Scientist: How does a small helical protein grip a surface that mixes greasy side chains and glycine-rich backbone with charged groups? That is the problem at this site on a Ysc84 actin-binding domain-containing protein from Silvimonas.

The target is: MKRFVWPALRWLAPTLVAVWLCSPAHAVNGSNIAEKRHTVDMNTRDLVDKLEKTDPELKAKIDQSVGFGAFTNGGMGILLPGGFGTGMVKTTGTDKKTYMRMFNTPSGWGTGIKTYSVVFVFKTQDGLESFLARGYTLSQYAVDAAKGTGKAAAEVLPGVWMYQLDAKGNVAPELTGKGVKFYLDQELN

The starting 90-residue minibinder is: MKEKIEKLKKIAKEALEVAKEYQKEDPENENIAYVKYYLKLALKALDEGKLKIFDYILDYTEAPVMFLLDNEFGKILYEKVKELKKIFNQ

In silico complex, binder last:
Amino acid sequence: MKRFVWPALRWLAPTLVAVWLCSPAHAVNGSNIAEKRHTVDMNTRDLVDKLEKTDPELKAKIDQSVGFGAFTNGGMGILLPGGFGTGMVKTTGTDKKTYMRMFNTPSGWGTGIKTYSVVFVFKTQDGLESFLARGYTLSQYAVDAAKGTGKAAAEVLPGVWMYQLDAKGNVAPELTGKGVKFYLDQELN
Amino acid sequence: MKEKIEKLKKIAKEALEVAKEYQKEDPENENIAYVKYYLKLALKALDEGKLKIFDYILDYTEAPVMFLLDNEFGKILYEKVKELKKIFNQ
Repeated sequence: MKRFVWPALRWLAPTLVAVWLCSPAHAVNGSNIAEKRHTVDMNTRDLVDKLEKTDPELKAKIDQSVGFGAFTNGGMGILLPGGFGTGMVKTTGTDKKTYMRMFNTPSGWGTGIKTYSVVFVFKTQDGLESFLARGYTLSQYAVDAAKGTGKAAAEVLPGVWMYQLDAKGNVAPELTGKGVKFYLDQELN
Repeated sequence: MKEKIEKLKKIAKEALEVAKEYQKEDPENENIAYVKYYLKLALKALDEGKLKIFDYILDYTEAPVMFLLDNEFGKILYEKVKELKKIFNQ
């Protein structure tokens, strides 16, 4: 009877019931999603807090906007061409958040975004809604529009401004990354 | 498991053929070129048994597909990527 009482069956029976009550697929997806959302939330908060010190004019533009987007460049392109970033769009004056992804262009097909973070300032509701519904691909026009200004800042769509920031939170000297894509995160929303 | 990998390869090969046909219709579309590129890398990862790399490549493939959904080939590619993710996570 020692062999029957000692087998993993007794240990596994309570474990199997607990796993069933937690619903393995839903519980795993739910907790992983919540952690991913939290990471994006923290990255966004840290960026906005940093801007208070490094670029109070950009912070003021965010505060006066209808919404803003904040993205962190993932820098995960060493083993795979291209790279991912994550981010969100937040509507000003609300708790509404829309989680998004950033896809950095493979280096052999164009220049990727080399900066640490990307900020969008939405001056119009139409610009914000268009960005969320269709995503955005960084155009050569936007890259060219920033040339000669000395700042990685441009109006990339009507009522939508893009700023590329270094790791310290300063606007970079050059806007880069033609072909970089920003789009809705299907999993986190 | 060996059966799961063969299923993934079959679907990834089908997706690659769809992307090749789509490129004939729209040969200058960068998003189609990205899809083809990543699907080839995905098949290589499966051949080499690098399943964690394959999983990452599915996310890379999805990004350009999200910009192709106005076309029937693009919709098919999206369904193929979703199916690959579903089977991988079984």

Colleague: It has to bury the nonpolar surface without stranding polar groups. All structures and binding effects we discuss are computed, not measured.

Scientist: Binder Ala33, in helix 2, has no steady target contact. Does p.Ala33Phe hurt or help binding?

Colleague: Neither, by prediction, so the starting design stays. The pose shifts, but the ring also finds no lasting partner.

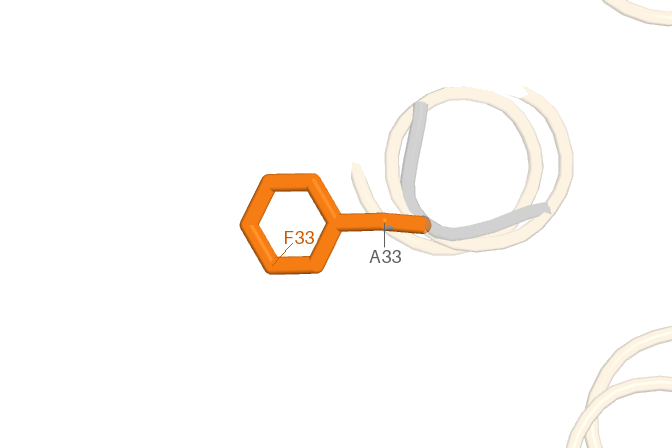
The p.Ala33Phe site, old side chain gray and new orange; target residues, blue in close-ups, are too distant to appear here. Here and below, any dashes link polar atoms that lie close in one sampled model; a bond that most other predictions lack is treated as absent in the text.

Scientist: Binder Tyr60, in helix 3, hydrogen-bonds to the target's Met76 backbone and lies against its Leu80, Gly82, Gly83, Phe84 and Phe103. Does p.Tyr60Thr with p.Ala33Pro leave binding better or worse?

Colleague: Worse in the model, with no reliable pose. Threonine may cover too little of that patch, or proline may disrupt helix 2.

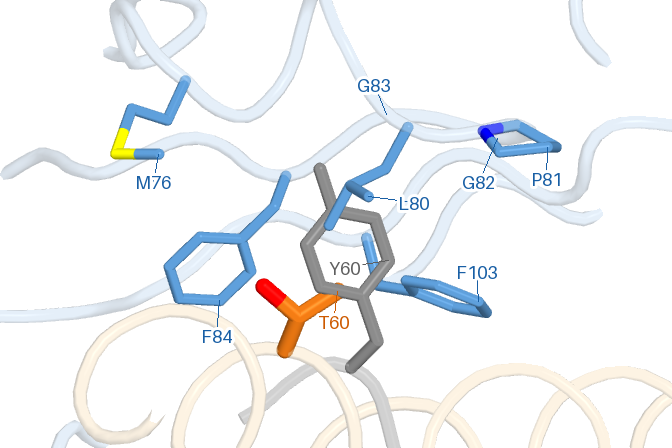
The p.Tyr60Thr site, with target Met76, Leu80, Phe84 and Phe103.

Scientist: Binder Met66, in helix 3, rests on target Tyr183 and Gln186. Is p.Met66Ala with p.Tyr60Leu a gain-of-affinity pair?

Colleague: No, it reduces predicted affinity, and the binder's placement becomes uncertain. Leucine lacks a flat ring and alanine lacks reach, so either could cost packing.

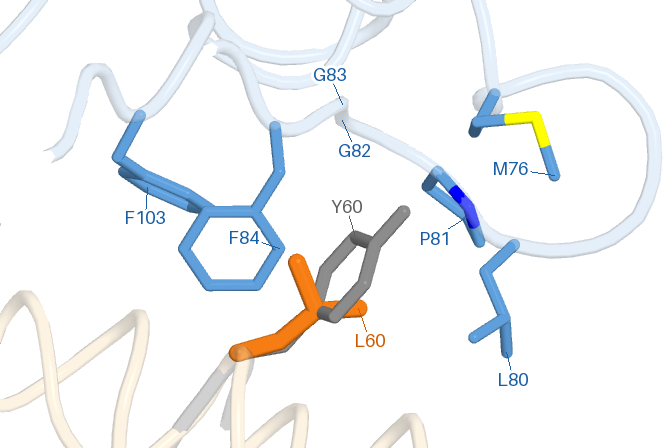
The p.Tyr60Leu site overlaid on the earlier pose, with target Leu80, Phe84 and Phe103.

Scientist: Is p.Met66Arg alone, at that same contact, expected to increase affinity?

Colleague: No, a decrease is expected, and no clear pose emerges. Arginine is long too, but its charged tip probably suits the surface around target Tyr183 less than nonpolar methionine does.

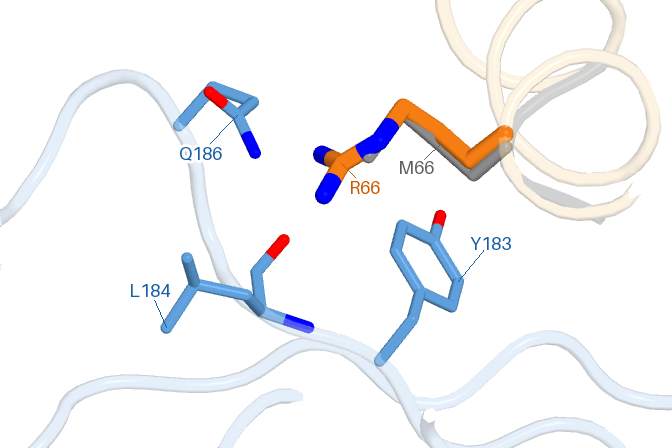
The p.Met66Arg site overlaid on the earlier pose, with target Tyr183, Leu184 and Gln186.

Scientist: Binder Ala63, in helix 3, touches target Phe103 and Tyr183. In deciding what to keep, should we expect p.Ala63Phe to bind worse?

Colleague: Yes, it is predicted to be far worse, with no dependable pose. A methyl fits against those rings, whereas a phenyl likely holds the helix away.

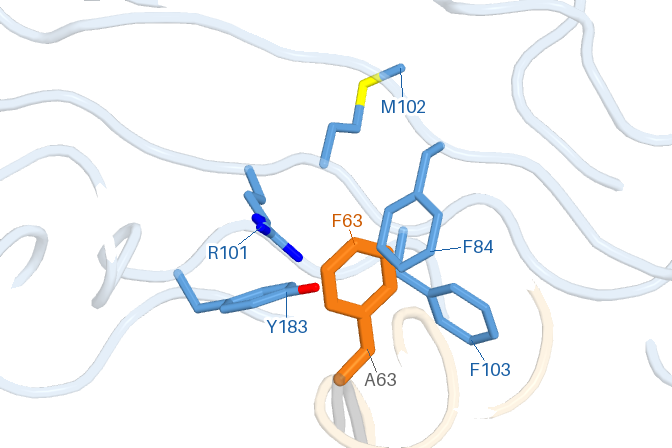
The p.Ala63Phe site overlaid on the earlier pose, with target Phe84, Phe103 and Tyr183.

Scientist: In binder helix 3, Asp59 touches target Phe84 and forms a salt bridge with target Arg101, while Phe67 meets target Gly135, Tyr136, Lys181 and Tyr183. Does p.Asp59Phe with p.Phe67Ile hurt or help?

Colleague: It hurts predicted binding greatly, leaving no convincing pose. A salt bridge and an aromatic contact are removed together, and both losses may matter.

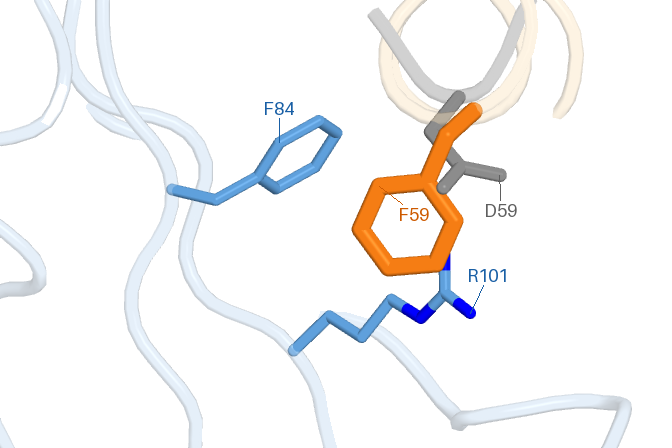
The p.Asp59Phe site overlaid on the earlier pose, with target Phe84 and Arg101.

Scientist: The replacement p.Tyr60Phe removes the hydroxyl from the residue that bonds to the target's Met76 backbone. Is binding better or worse?

Colleague: Neither; modelled binding looks about equal, so tyrosine stays. The hydrogen bond goes, but phenylalanine keeps the same packing partners, suggesting that the ring matters more than the hydroxyl.

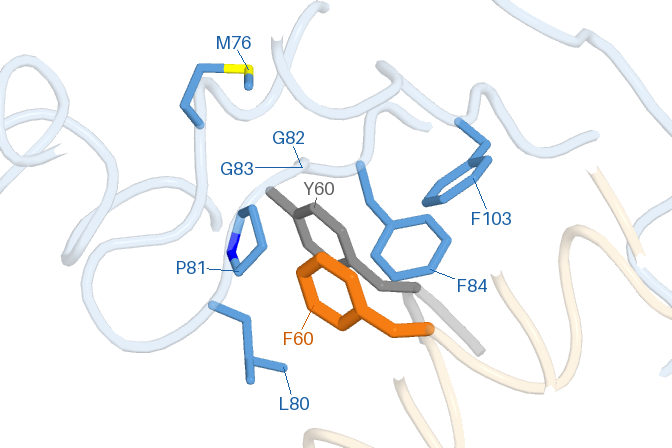
The p.Tyr60Phe site, with target Met76, Leu80, Phe84 and Phe103.

Scientist: Binder Tyr34, in helix 2, leans on target Thr105 and Pro106. Does p.Tyr34Ala gain affinity when joined by p.Phe67Asp, which replaces the ring beside target Lys181 and Tyr183?

Colleague: No, computed affinity falls, and the pose is unresolved. Two large rings disappear, and aspartate may be costly to bury even near a lysine. Their separate effects are unknown.

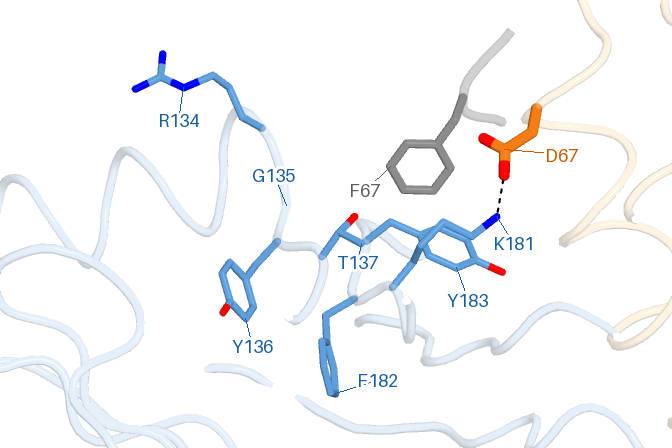
The p.Phe67Asp site, with target Tyr136, Lys181 and Tyr183.

Scientist: Binder Tyr37, a turn along from Tyr34, touches target Pro81. Is p.Tyr34Trp with p.Tyr37Val expected to increase affinity?

Colleague: No, little change is expected, and neither is kept. In a shifted pose, binder Val37 has no steady contact, but binder Trp34 and Leu41 both reach target Pro81, perhaps compensating.

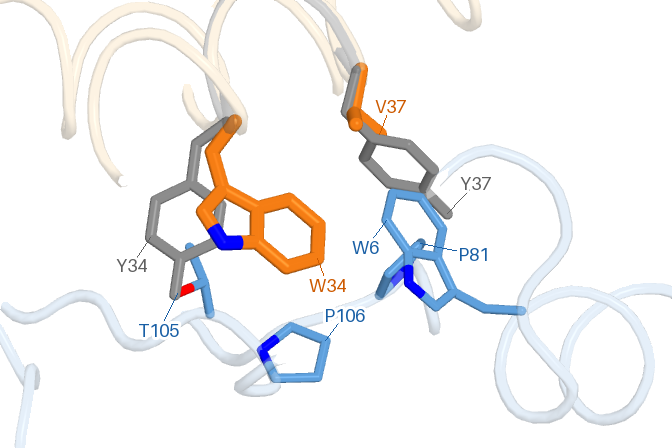
The p.Tyr34Trp and p.Tyr37Val sites, with target Pro81, Thr105 and Pro106.

Scientist: Before keeping or dropping p.Phe67Ile alone, again beside target Lys181 and Tyr183, should we expect weaker binding?

Colleague: Yes, predicted binding is worse than for the starting design, and the binder cannot be placed reliably. Greasiness alone seems insufficient, as branched isoleucine lacks the ring's reach and flat face.

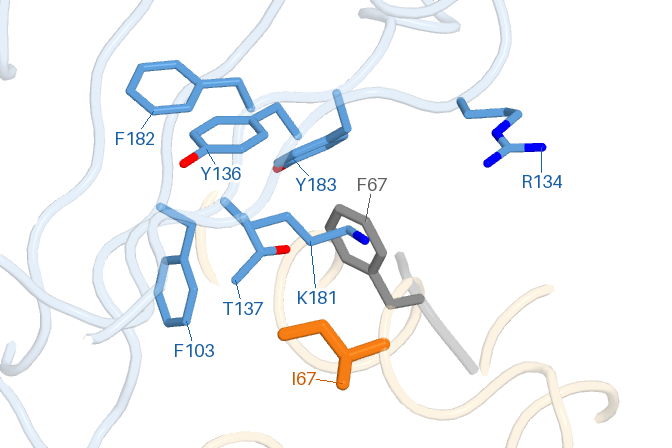
The p.Phe67Ile site, with target Tyr136, Lys181 and Tyr183.

Scientist: And does p.Phe67Tyr, at the same spot, hurt or help?

Colleague: Neither, in the prediction, so phenylalanine stays. The pose is different, with tyrosine hydrogen-bonding to the backbone of target Phe103, Thr105 and Gly179. A ring seems acceptable either way, but the new bonds bring no net advantage.

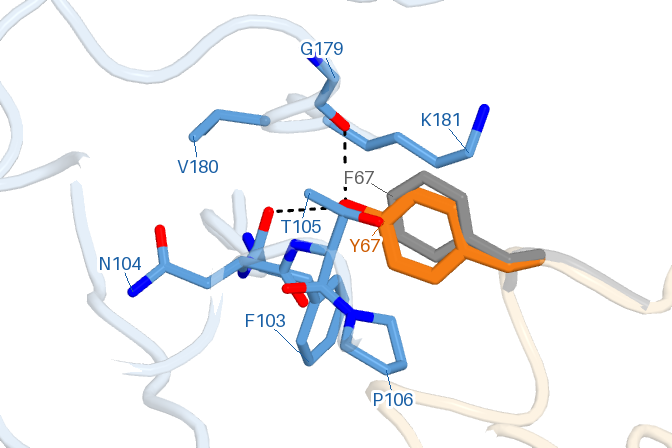
The p.Phe67Tyr site, with target Phe103, Thr105, Gly179 and Lys181.

Scientist: Returning to the binder methyl against target Phe103 and Tyr183, does p.Ala63Trp leave binding better or worse?

Colleague: Far worse, as modelled, with no trustworthy pose. Like phenylalanine, tryptophan probably needs more room than this close approach allows.

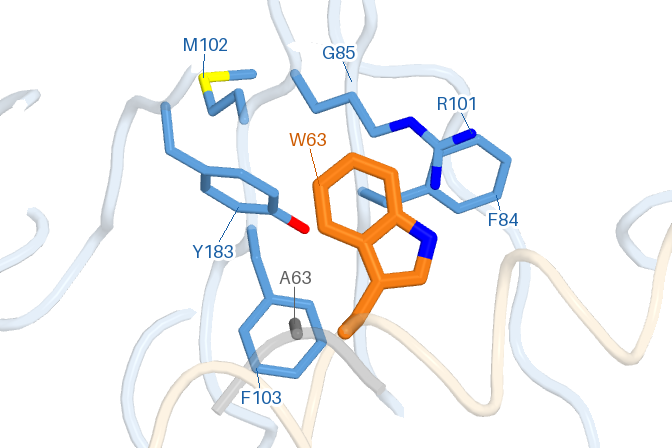
The p.Ala63Trp site, with target Phe84, Phe103 and Tyr183.

Scientist: Binder Asn31, in helix 2, hydrogen-bonds to target Lys181. Is p.Asn31Leu a gain-of-affinity replacement?

Colleague: Yes, predicted affinity improves, making this the best design so far. Leucine only grazes target Phe103 and Thr105, but the pose shifts. Binder Glu30 now hydrogen-bonds to target Ser107, and binder Pro64 meets target Phe103 as binder Tyr60 leaves it. The gain may come from that resettling, since leucine's own contacts explain little.

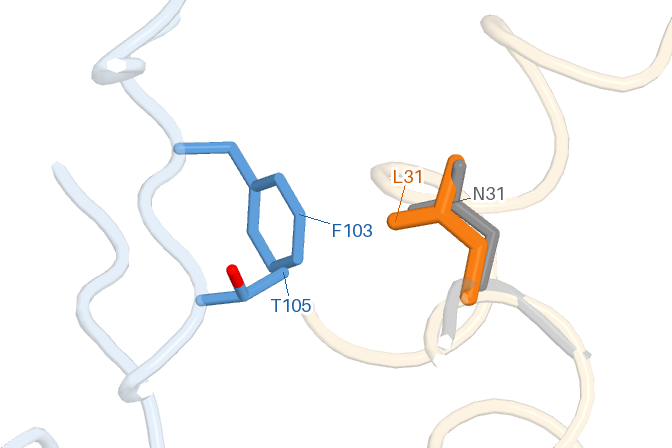
The p.Asn31Leu site, with target Phe103 and Thr105.

Scientist: On that design, binder Glu62 in helix 3 pairs with target Arg101, and the binder's terminal Gln90 brushes target Ala25 and Asn29. Is p.Glu62Asp with p.Gln90Ser expected to increase affinity?

Colleague: No, it is expected to stay about level, and the pair is dropped. Aspartate keeps the salt bridge, and serine still skims target Asn29. Some contacts change elsewhere, but either acid seems able to serve target Arg101.

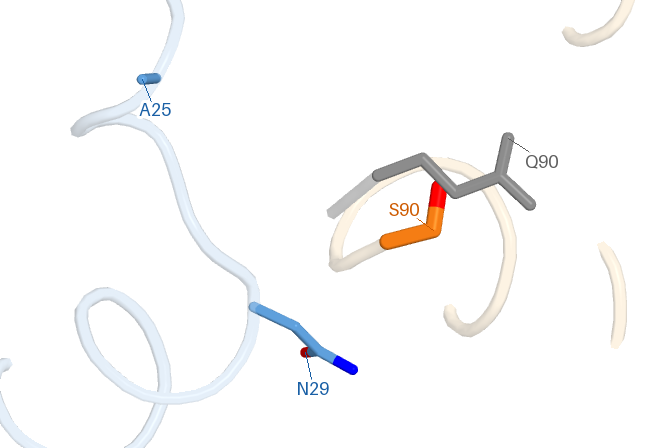
The p.Gln90Ser site, with target Ala25 and Asn29.

Scientist: Binder Leu31 lightly touches target Phe103 and Thr105, and binder Ile57, in helix 3, sits against target Leu80. In choosing what to keep, should we expect p.Leu31Asp with p.Ile57Met to bind worse?

Colleague: No, predicted binding roughly matches the best design so far, which stays. Aspartate forms a salt bridge with target Lys181, while methionine makes no steady contact. The shifted pose gains packing for binder Tyr60 and Phe67 but loses contacts along helix 2, so the changes may cancel.

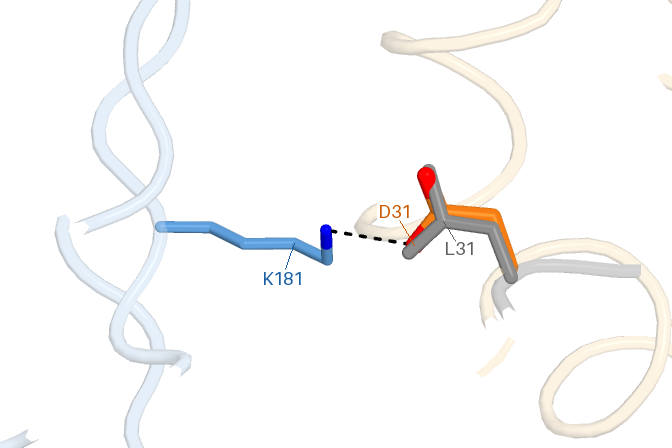
The p.Leu31Asp site, with target Lys181.

Scientist: Binder Asp55, in helix 3, forms a salt bridge with target Lys36. Binder Tyr60 now touches target Met76, Leu80 and Phe84 and bonds to the target's Gly77 backbone. Does p.Asp55Glu with p.Tyr60His hurt or help?

Colleague: It helps predicted binding, and both are carried forward. Glutamate just brushes target Val28, while histidine keeps a ring against target Leu80 and Phe84. As the pose shifts, binder Tyr38 reaches those same residues and binder Leu31 meets target Lys181. A smaller ring may let helix 2 settle in, though this step isolates neither replacement.

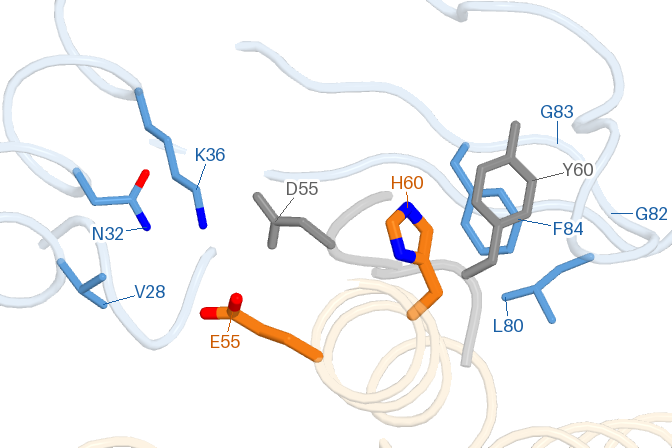
The p.Tyr60His and p.Asp55Glu sites, with target Val28, Lys36, Leu80 and Phe84.

Scientist: Binder Asp59 pairs with target Arg101 but also lies near the like charge of target Glu187. Does p.Asp59Asn leave binding better or worse?

Colleague: Worse, by prediction, so aspartate stays. Asparagine scarcely contacts target Arg101, and in the shifted pose binder Tyr78 loses its hydrogen bond to target Gln186. The salt bridge is probably worth more than relief from the repulsion.

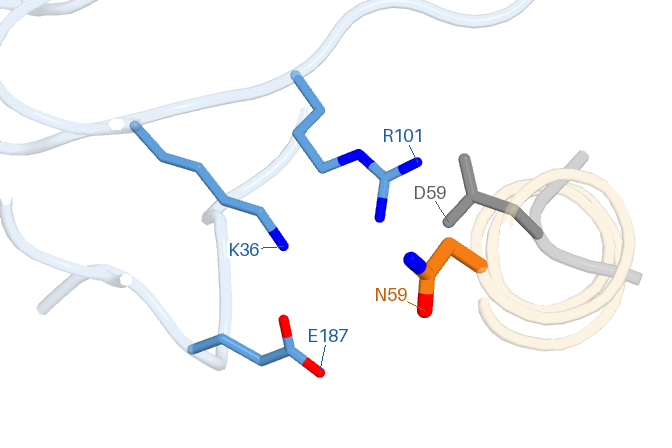
The p.Asp59Asn site, with target Lys36, Arg101 and Glu187.

Scientist: Binder Ala63 still rests on target Phe103 and Tyr183, and its helix 3 neighbor Pro64 on target Phe103. Is p.Ala63Gly with p.Pro64Ala a gain-of-affinity pair?

Colleague: Yes, predicted affinity improves greatly, and both are kept. Glycine only skims the two rings, while alanine retains the contact with target Phe103. In the shifted pose, binder Leu31 meets target Thr105, binder Glu55 pairs with target Lys36, and binder Tyr56 regains target Met76, though binder Glu30 loses its hydrogen bonds to target Thr105 and Ser107. Glycine may allow a closer approach, and removing proline may give a more regular helix. Neither can take the credit alone.

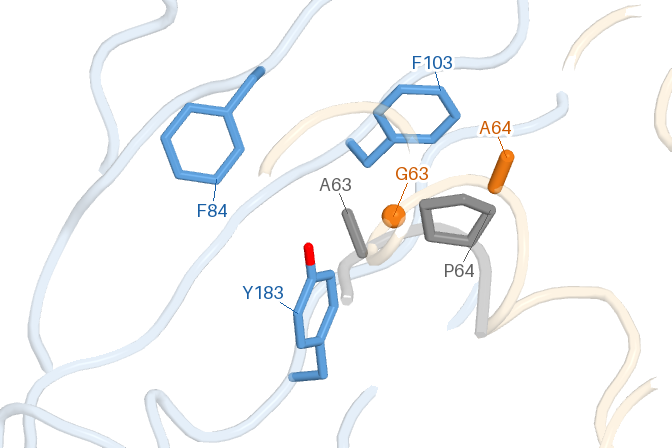
The p.Ala63Gly and p.Pro64Ala sites, with target Phe84, Phe103 and Tyr183.

Scientist: Which design is best overall?

Colleague: The one carrying p.Asn31Leu, p.Asp55Glu, p.Tyr60His, p.Ala63Gly and p.Pro64Ala. It is predicted to bind far better than the start, with a confidently modelled interface.

Its sequence is: MKEKIEKLKKIAKEALEVAKEYQKEDPENELIAYVKYYLKLALKALDEGKLKIFEYILDHTEGAVMFLLDNEFGKILYEKVKELKKIFNQ

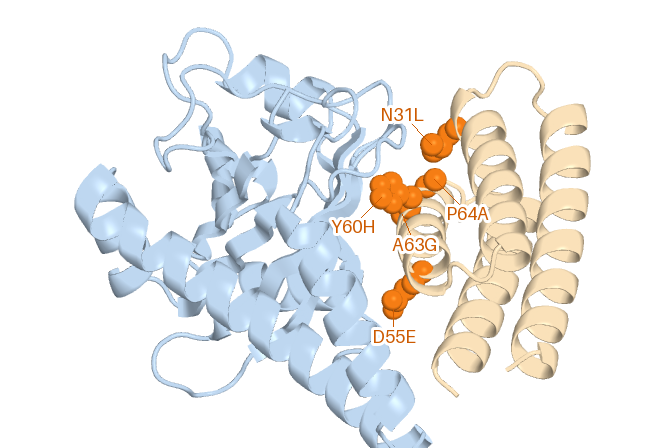
The whole final complex, target pale blue and binder pale orange, with side chains that differ from the start as orange spheres.

Scientist: What does this target want from a binder?

Colleague: The predictions favor a close-fitting helix 3 with small residues flanked by rings. Binder position 60 suits a flat ring against target Leu80 and Phe84, with histidine in the best design. Position 67 suits phenylalanine or tyrosine near target Lys181. Between them, the favored binder combination is Gly63 with Ala64, while Met66 covers target Tyr183.

They also favor acids at binder positions 59 and 62, facing target Arg101. Helix 2 adds support, with binder Leu31 on target Thr105 and binder Tyr34, Tyr37 and Tyr38 around target Pro81. Above all, the predictions argue against a bulky ring at binder position 63, and also against arginine at 66, isoleucine at 67 and removing the charge at 59.